# Designing a minibinder against CutA

Picture a phenylalanine near the end of a helix, offering its flat, oily ring to a partner. It is the landmark of our site on the divalent-cation tolerance protein CutA, and just beyond it the chain runs into a proline-rich tail.

Here is the target: MTVQDLVVVYATFPDKDLAREVGRAAVEARLAACVNILPMAFSIYAWEGEVHDADETVAIFKTRTVQVDALMAEIIRLHPYDVPGMVALPVVAAPENYADWIRFETGAPFPPPPPVEEPPED

And here is the starting minibinder, 84 residues long: QLSLAEQEEEFNRLFTFEEFERRVRERYPDADEAAILRFFEMAREQALAGLADQDYTEARLRAYAEYVYRAMLRMLPKYVNPRQ

Backbone model:
């Protein structure tokens, strides 16, 4: 079974309390099956021609590709920055039951079963 | 052939809380009933959504219900031990 329908959204936040608030909202809305929050990341980035650093929090959301636009919109809605740092990354592999869990928790319809062979019906 | 409403009614007859709970408790006898019910209701909603674009015979609906039971049971370890 492929996992092309699965993605990870990697997002940074100014602090862990905001990341937890946004993460909880996303999971409650079933926009993501889960979020992993890494409370301390040391970010080094270019801005206005200079190199800056900051302490940030990383949140890693696991979801389906079809949910990415809605998830990113929710993160943007709740984020203090005009341009939050985030990207969607493809999932290349996952255990089957874990992939199914992500699909189920984000509301995916069950796929149709294969056709049932005709006889015996009568 | 069954209408969509008839397909949904037949699926609900085949995919029941009582049978789902029985199968869950074969593996996890002490599972919380409220959690099993929530899991069942989510599965039913998403299974019914799977019917929206399909034309199911009665035989195919029986196979579909069995597939949904098995898929949900395959995910049970995640719900019993929900480590991320």
């Amino acid at each position: 079974m492929t996992v092309q329908d699965l993605v990870v959204v990697y997002a940074t936040f100014p602090d862990k309390d905001l990341a937890r608030e946004v993460g909880r909202a996303a999971v409650e809305a079933r926009l993501a099956a889960c979020v992993n929050i890494l409370p301390m990341a040391f970010s080094i980035y270019a801005w206005e021609g200079e190199v800056h650093d900051a302490d940030e929090t990383v949140a890693i959301f696991k979801t389906r590709t079809v949910q990415v636009d809605a998830l990113m919109a929710e993160i943007i809605r709740l984020h203090p920055y005009d341009v939050p740092g985030m990207v969607a990354l493809p999932v290349v592999a996952a255990p089957e039951n874990y992939a199914d869990w992500i699909r189920f928790e984000t509301g995916a319809p069950f796929p149709p079963p294969p056709p049932v062979e005709e006889p015996p019906e009568d | 052939q069954l209408s969509l409403a008839e397909q949904e009614e037949e699926f609900n007859r085949l995919f029941t809380f009582e049978e789902f709970e029985r199968r869950v408790r074969e593996r996890y006898p002490d599972a919380d009933e409220a959690a099993i019910l929530r899991f069942f209701e989510m599965a039913r909603e998403q299974a019914l959504a799977g019917l929206a674009d399909q034309d199911y015979t009665e035989a195919r609906l029986r196979a579909y219900a069995e597939y949904v039971y098995r898929a949900m049971l395959r995910m049970l370890p995640k719900y019993v031990n929900p480590r991320q």

That landmark is the target's Phe104. Its helix also presents Asp100 and Trp101, while the tail carries Phe110. The binder meets this surface mainly with its third and fourth helices. All structures and binding effects here come from computer modelling, and none are measured. Each trial alters the baseline, meaning the best design so far.

Trial 1. We begin with leucine in place of Ala71, and the design ranks worse. Alanine rests against the target's Phe110. Leucine does too, but also reaches Asp100, while the binder's Tyr67 loses the target's Pro111. A greasy side chain is probably a poor neighbour for that acid.

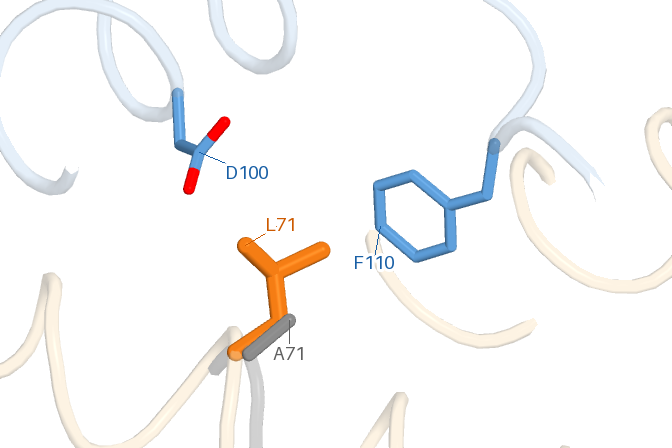
Leucine in place of Ala71 near the target's Asp100 and Phe110, with the old side chain gray, the new one orange and target residues blue. Only one of the repeated predictions is pictured each time, with dashes for its possible hydrogen bonds; only those that persist from model to model count as bonds in the text.

Trial 2. Methionine in place of Ala63, together with lysine in place of Arg74, ranks far worse. Ala63 only grazes the target's Val116, and Arg74 forms a salt bridge with Asp100. The variant cannot be placed reliably on the target, so we have no new contacts to read and cannot blame either mutation alone.

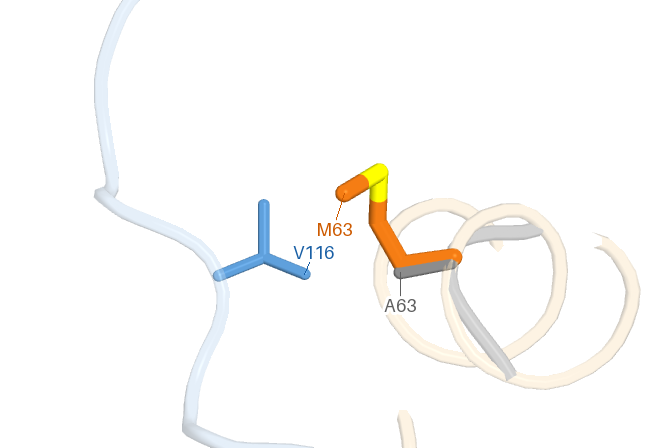
Methionine in place of Ala63 near the target's Val116, with the variant laid onto the earlier design's pose.

Trial 3. Phenylalanine in place of Lys78 is predicted to improve binding. The lysine lies against the target's Tyr98 and Trp101; the ring keeps both and adds Asn97. An aromatic patch plausibly prefers an aromatic partner to a charged one. Although the binder's Gln46 and Ala49 give up some contact with the tail, this becomes the baseline.

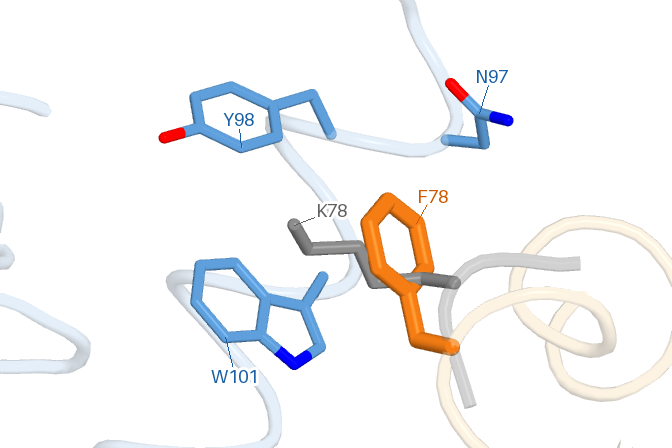
Phenylalanine in place of Lys78, with the target's Asn97, Tyr98 and Trp101.

Trial 4. Next come proline in place of Val68 and glutamine in place of Met75, which together rank far worse. Val68 touches the target's Phe110, and Met75 covers Asp100, Trp101 and Phe104. No trustworthy complex emerges. Proline tends to break helices, and glutamine brings polarity to an oily patch, so either could be responsible.

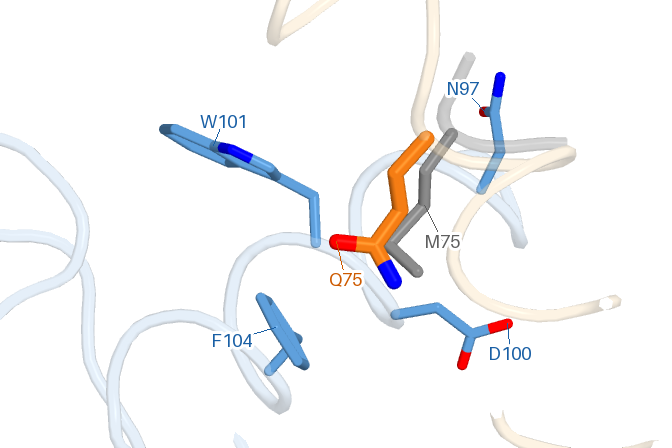
Glutamine in place of Met75, with the target's Asn97, Asp100, Trp101 and Phe104.

Trial 5. With isoleucine in place of Gln54, the ranking is essentially unchanged. Both side chains reach from a binder loop to the target's Pro112. Making this peripheral contact more hydrophobic seems to buy nothing, and glutamine stays.

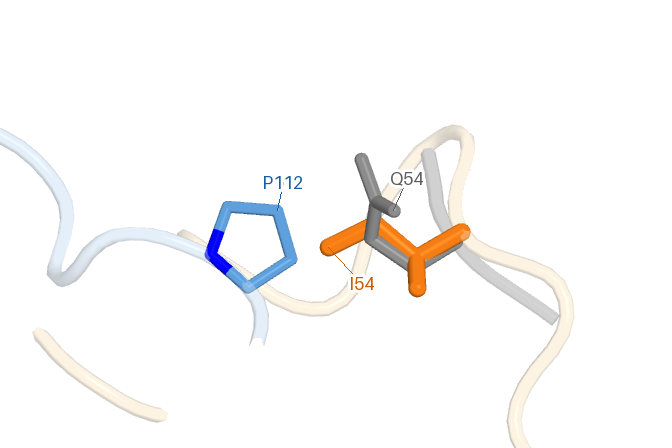
Isoleucine in place of Gln54, beside the target's Pro112.

Trial 6. Phenylalanine in place of Tyr67 also ranks about level. Either ring lies against the target's Phe110 and Pro111, suggesting that the hydroxyl contributes little. We keep the tyrosine.

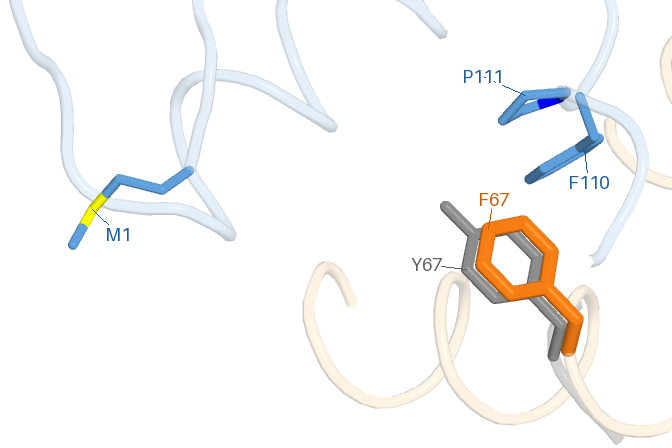
Phenylalanine in place of Tyr67, with the target's Met1, Phe110 and Pro111.

Trial 7. Phenylalanine in place of Val68 is predicted to impair binding severely. Valine sits against the target's Phe110, whereas the variant finds no dependable position on the target. The likely reading is that a compact side chain fits here and a ring crowds the site.

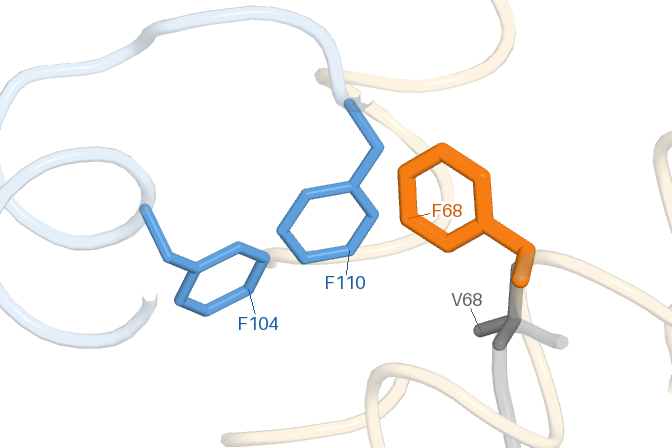
Phenylalanine in place of Val68, near the target's Phe104 and Phe110.

Trial 8. Serine in place of Ala63 leaves predicted binding much as it is. Alanine now touches the target's Pro113, and serine just brushes Pro113 and Val116. This edge apparently accepts either small residue, and the baseline stands.

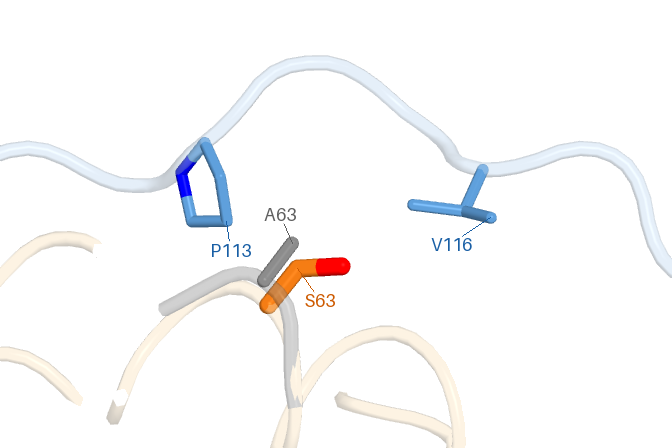
Serine in place of Ala63, near the target's Pro113 and Val116.

Trial 9. Now take glycine in place of Ala43 and glutamate in place of Leu73: the pair ranks about the same. Removing alanine's methyl group loosens contact with the target's Phe104 and Phe110, but the binder's Met72 picks up Phe110, perhaps compensating. Position 73 has no lasting target contact either way. Neither mutation is kept.

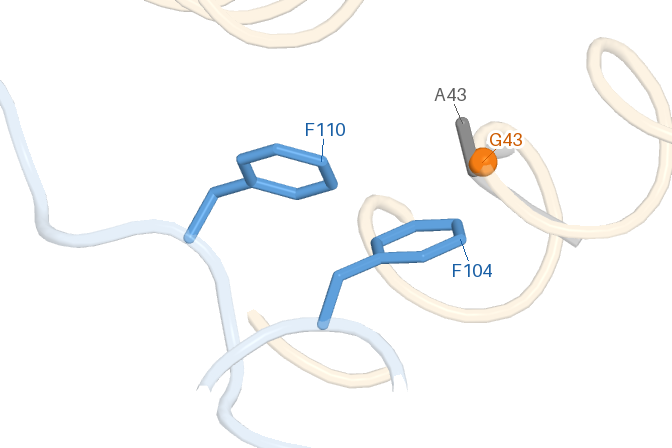
Glycine in place of Ala43, with the target's Phe104 and Phe110.

Trial 10. Tyrosine in place of Ala43, along with tyrosine in place of Met75, ranks far worse. Both original residues lie against the target's Phe104, and the variant's placement is too uncertain to interpret. Bulky rings may overfill this space, though we cannot separate their effects.

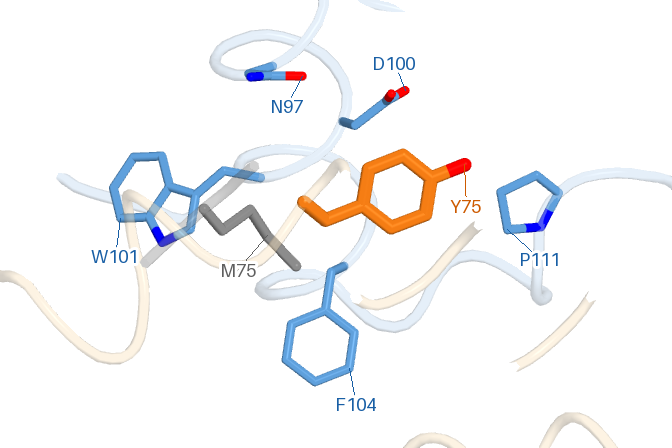
Tyrosine in place of Met75, with the target's Asn97, Asp100, Trp101, Phe104 and Pro111.

Trial 11. Glutamine in place of Met42 ranks better and is carried forward. Methionine touches the target's Phe104, and so does glutamine, so the contacts do not explain the gain. They do show that a polar residue can serve beside that ring.

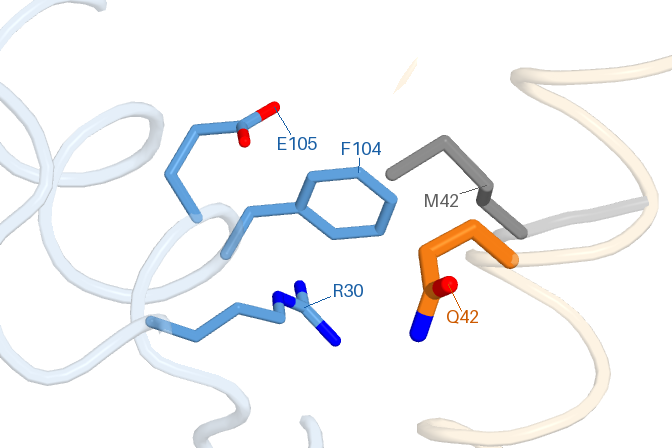
Glutamine in place of Met42, with the target's Arg30, Phe104 and Glu105.

Trial 12. Valine in place of Phe39 is predicted to impair binding. The binder's ring packs against the target's Phe104, which the shorter valine hardly reaches. The binder's Gln42 gains a hydrogen bond to Arg30, and its Met72 meets both Phe104 and Phe110, but these apparently cannot make up for the lost ring.

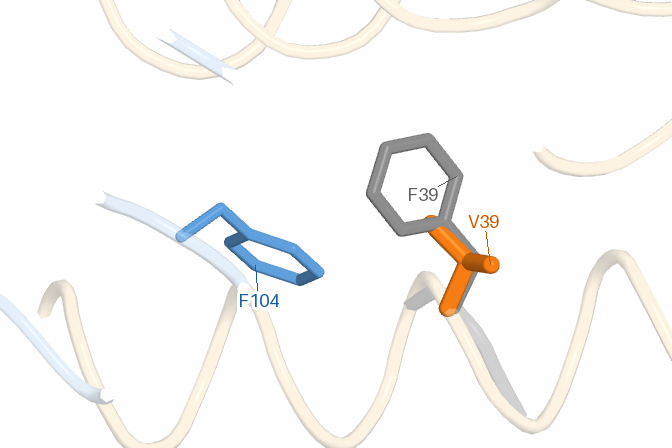
Valine in place of Phe39, near the target's Phe104.

Trial 13. Alanine in place of Val24, combined with lysine in place of Ala71, ranks better, and both join the baseline. Position 24 has no persistent target contact before or after. Lys71 keeps alanine's contact with Phe110 and forms salt bridges with the target's Glu96 and Asp100, while the binder's Arg74 releases Asp100. Recall that leucine reaches Asp100 with no charge to offer. Charge pairing is an attractive explanation, but lysine is never tested alone.

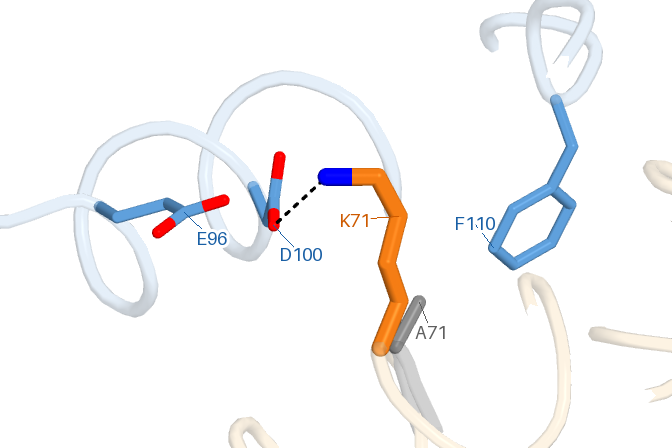
Lysine in place of Ala71, with the target's Glu96, Asp100 and Phe110.

Trial 14. Serine in place of Thr57 makes no real difference to the ranking. Neither holds a contact with the target from this binder loop, so threonine remains.

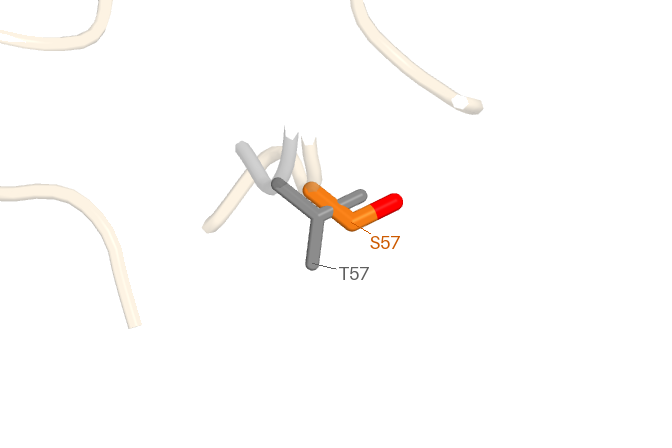
Serine in place of Thr57, with no target residue close enough to draw.

Trial 15. Serine in place of Gln46, plus methionine in place of Tyr56, ranks far worse. Gln46 hydrogen-bonds to the target's Arg30 and to the backbone of Phe104 and Ala108. Serine bonds to the backbone of Ala108 and Phe110, but loses the bonds to Arg30 and Phe104 and the contact with Gly107. The binder's Tyr64 also stops packing against Phe110. Position 56 only skims the tail's prolines in either form, so the shortened residue 46 is the likelier cause, though unproven.

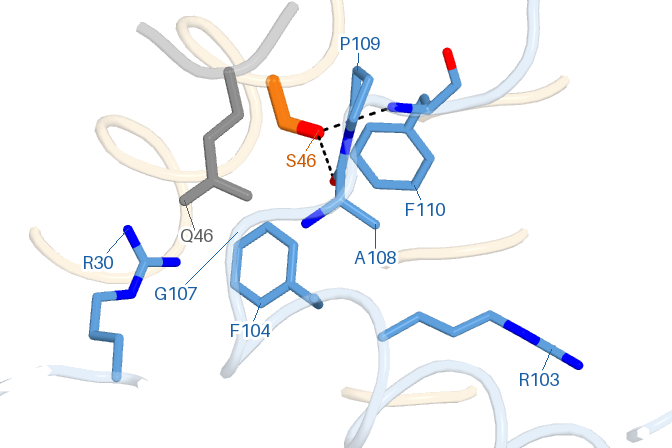
Serine in place of Gln46, with the target's Arg30, Arg103, Phe104 and Gly107 through Phe110.

Trial 16. Alanine in place of Arg60 and isoleucine in place of Met75 together bring a large predicted loss of binding. Position 60 gives up a faint contact with the target's Pro113. Met75 by now spans Asp100, Trp101, Phe104 and Phe110, whereas isoleucine trades Phe110 for Asn97. This pair alone cannot tell us which matters.

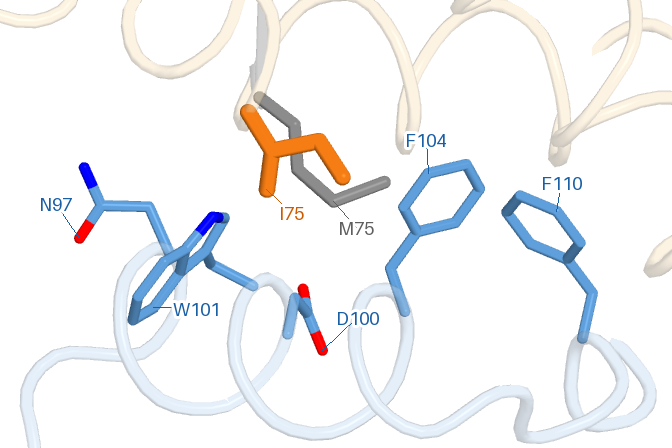
Isoleucine in place of Met75 in the double mutant, with the target's Asn97, Asp100, Trp101, Phe104 and Phe110.

Trial 17. On its own, isoleucine in place of Met75 again ranks far worse, so this mutation is enough to cause such a drop. Once more it gains the target's Asn97 and loses Phe110, and the binder's Ala49 and Tyr67 lose contacts with the tail's prolines. Methionine's long, flexible chain probably fits among the target's rings in a way that branched isoleucine cannot.

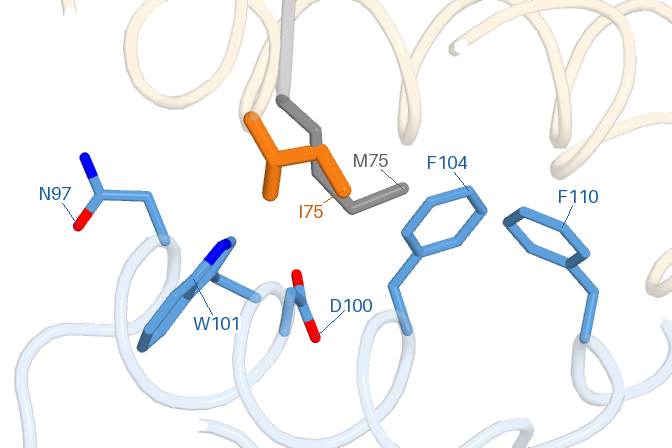
Isoleucine in place of Met75 alone, with the target's Asn97, Asp100, Trp101, Phe104 and Phe110.

Trial 18. Histidine in place of Tyr64 ranks worse. Tyrosine lies against the target's Phe110 and Pro113 and hydrogen-bonds to the Phe110 backbone. Histidine retains only Pro113, presumably because it is too short to do the rest.

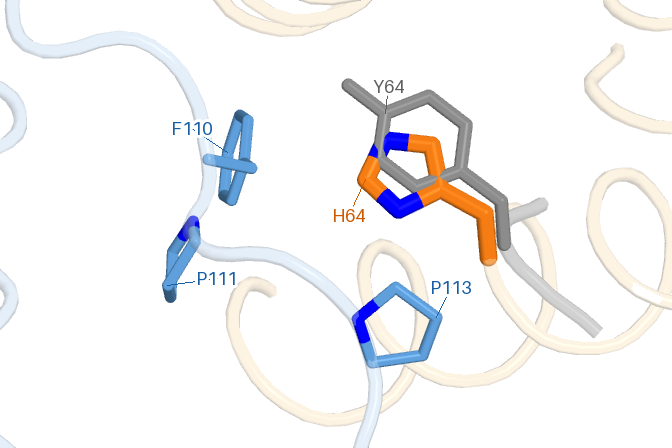
Histidine in place of Tyr64, with the target's Phe110, Pro111 and Pro113.

The best design is therefore the one from trial 13, carrying Ala24, Gln42, Lys71 and Phe78. It ranks far better than the start, and its interface is predicted with confidence.

Its sequence is: QLSLAEQEEEFNRLFTFEEFERRARERYPDADEAAILRFFEQAREQALAGLADQDYTEARLRAYAEYVYRKMLRMLPFYVNPRQ

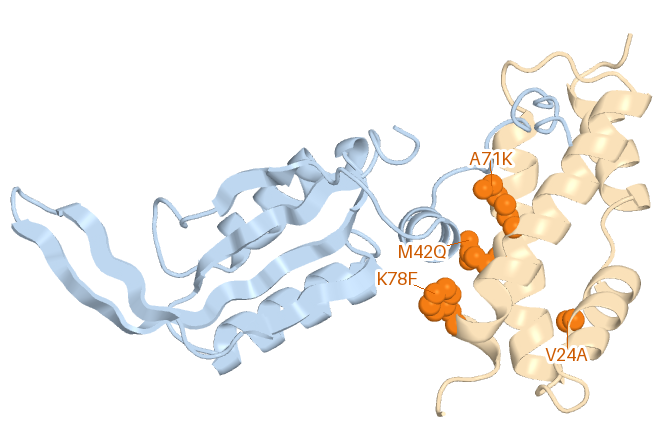
The final complex, with the target pale blue, the binder pale orange and the side chains that differ from the start as orange spheres.

So what does CutA want from a binder? The predictions favor a close fit around its Phe104 and Phe110: an aromatic ring at binder position 39, compact valine at 68 and flexible methionine at 75. They favor glutamine at 42, and phenylalanine at 78 against the target's Tyr98 and Trp101. Along the tail, they favor tyrosine at 64, while either tyrosine or phenylalanine serves at 67. With less certainty, because the evidence comes from paired mutations, they favor a long hydrogen-bonding glutamine at 46 and a positive charge at 71, facing the target's Glu96 and Asp100.

The predictions argue against valine at 39, histidine at 64, a bulky ring at 68, leucine at 71 and isoleucine at 75. Around the target's two phenylalanines, being hydrophobic appears not to be enough: a side chain also needs the length and shape to fit.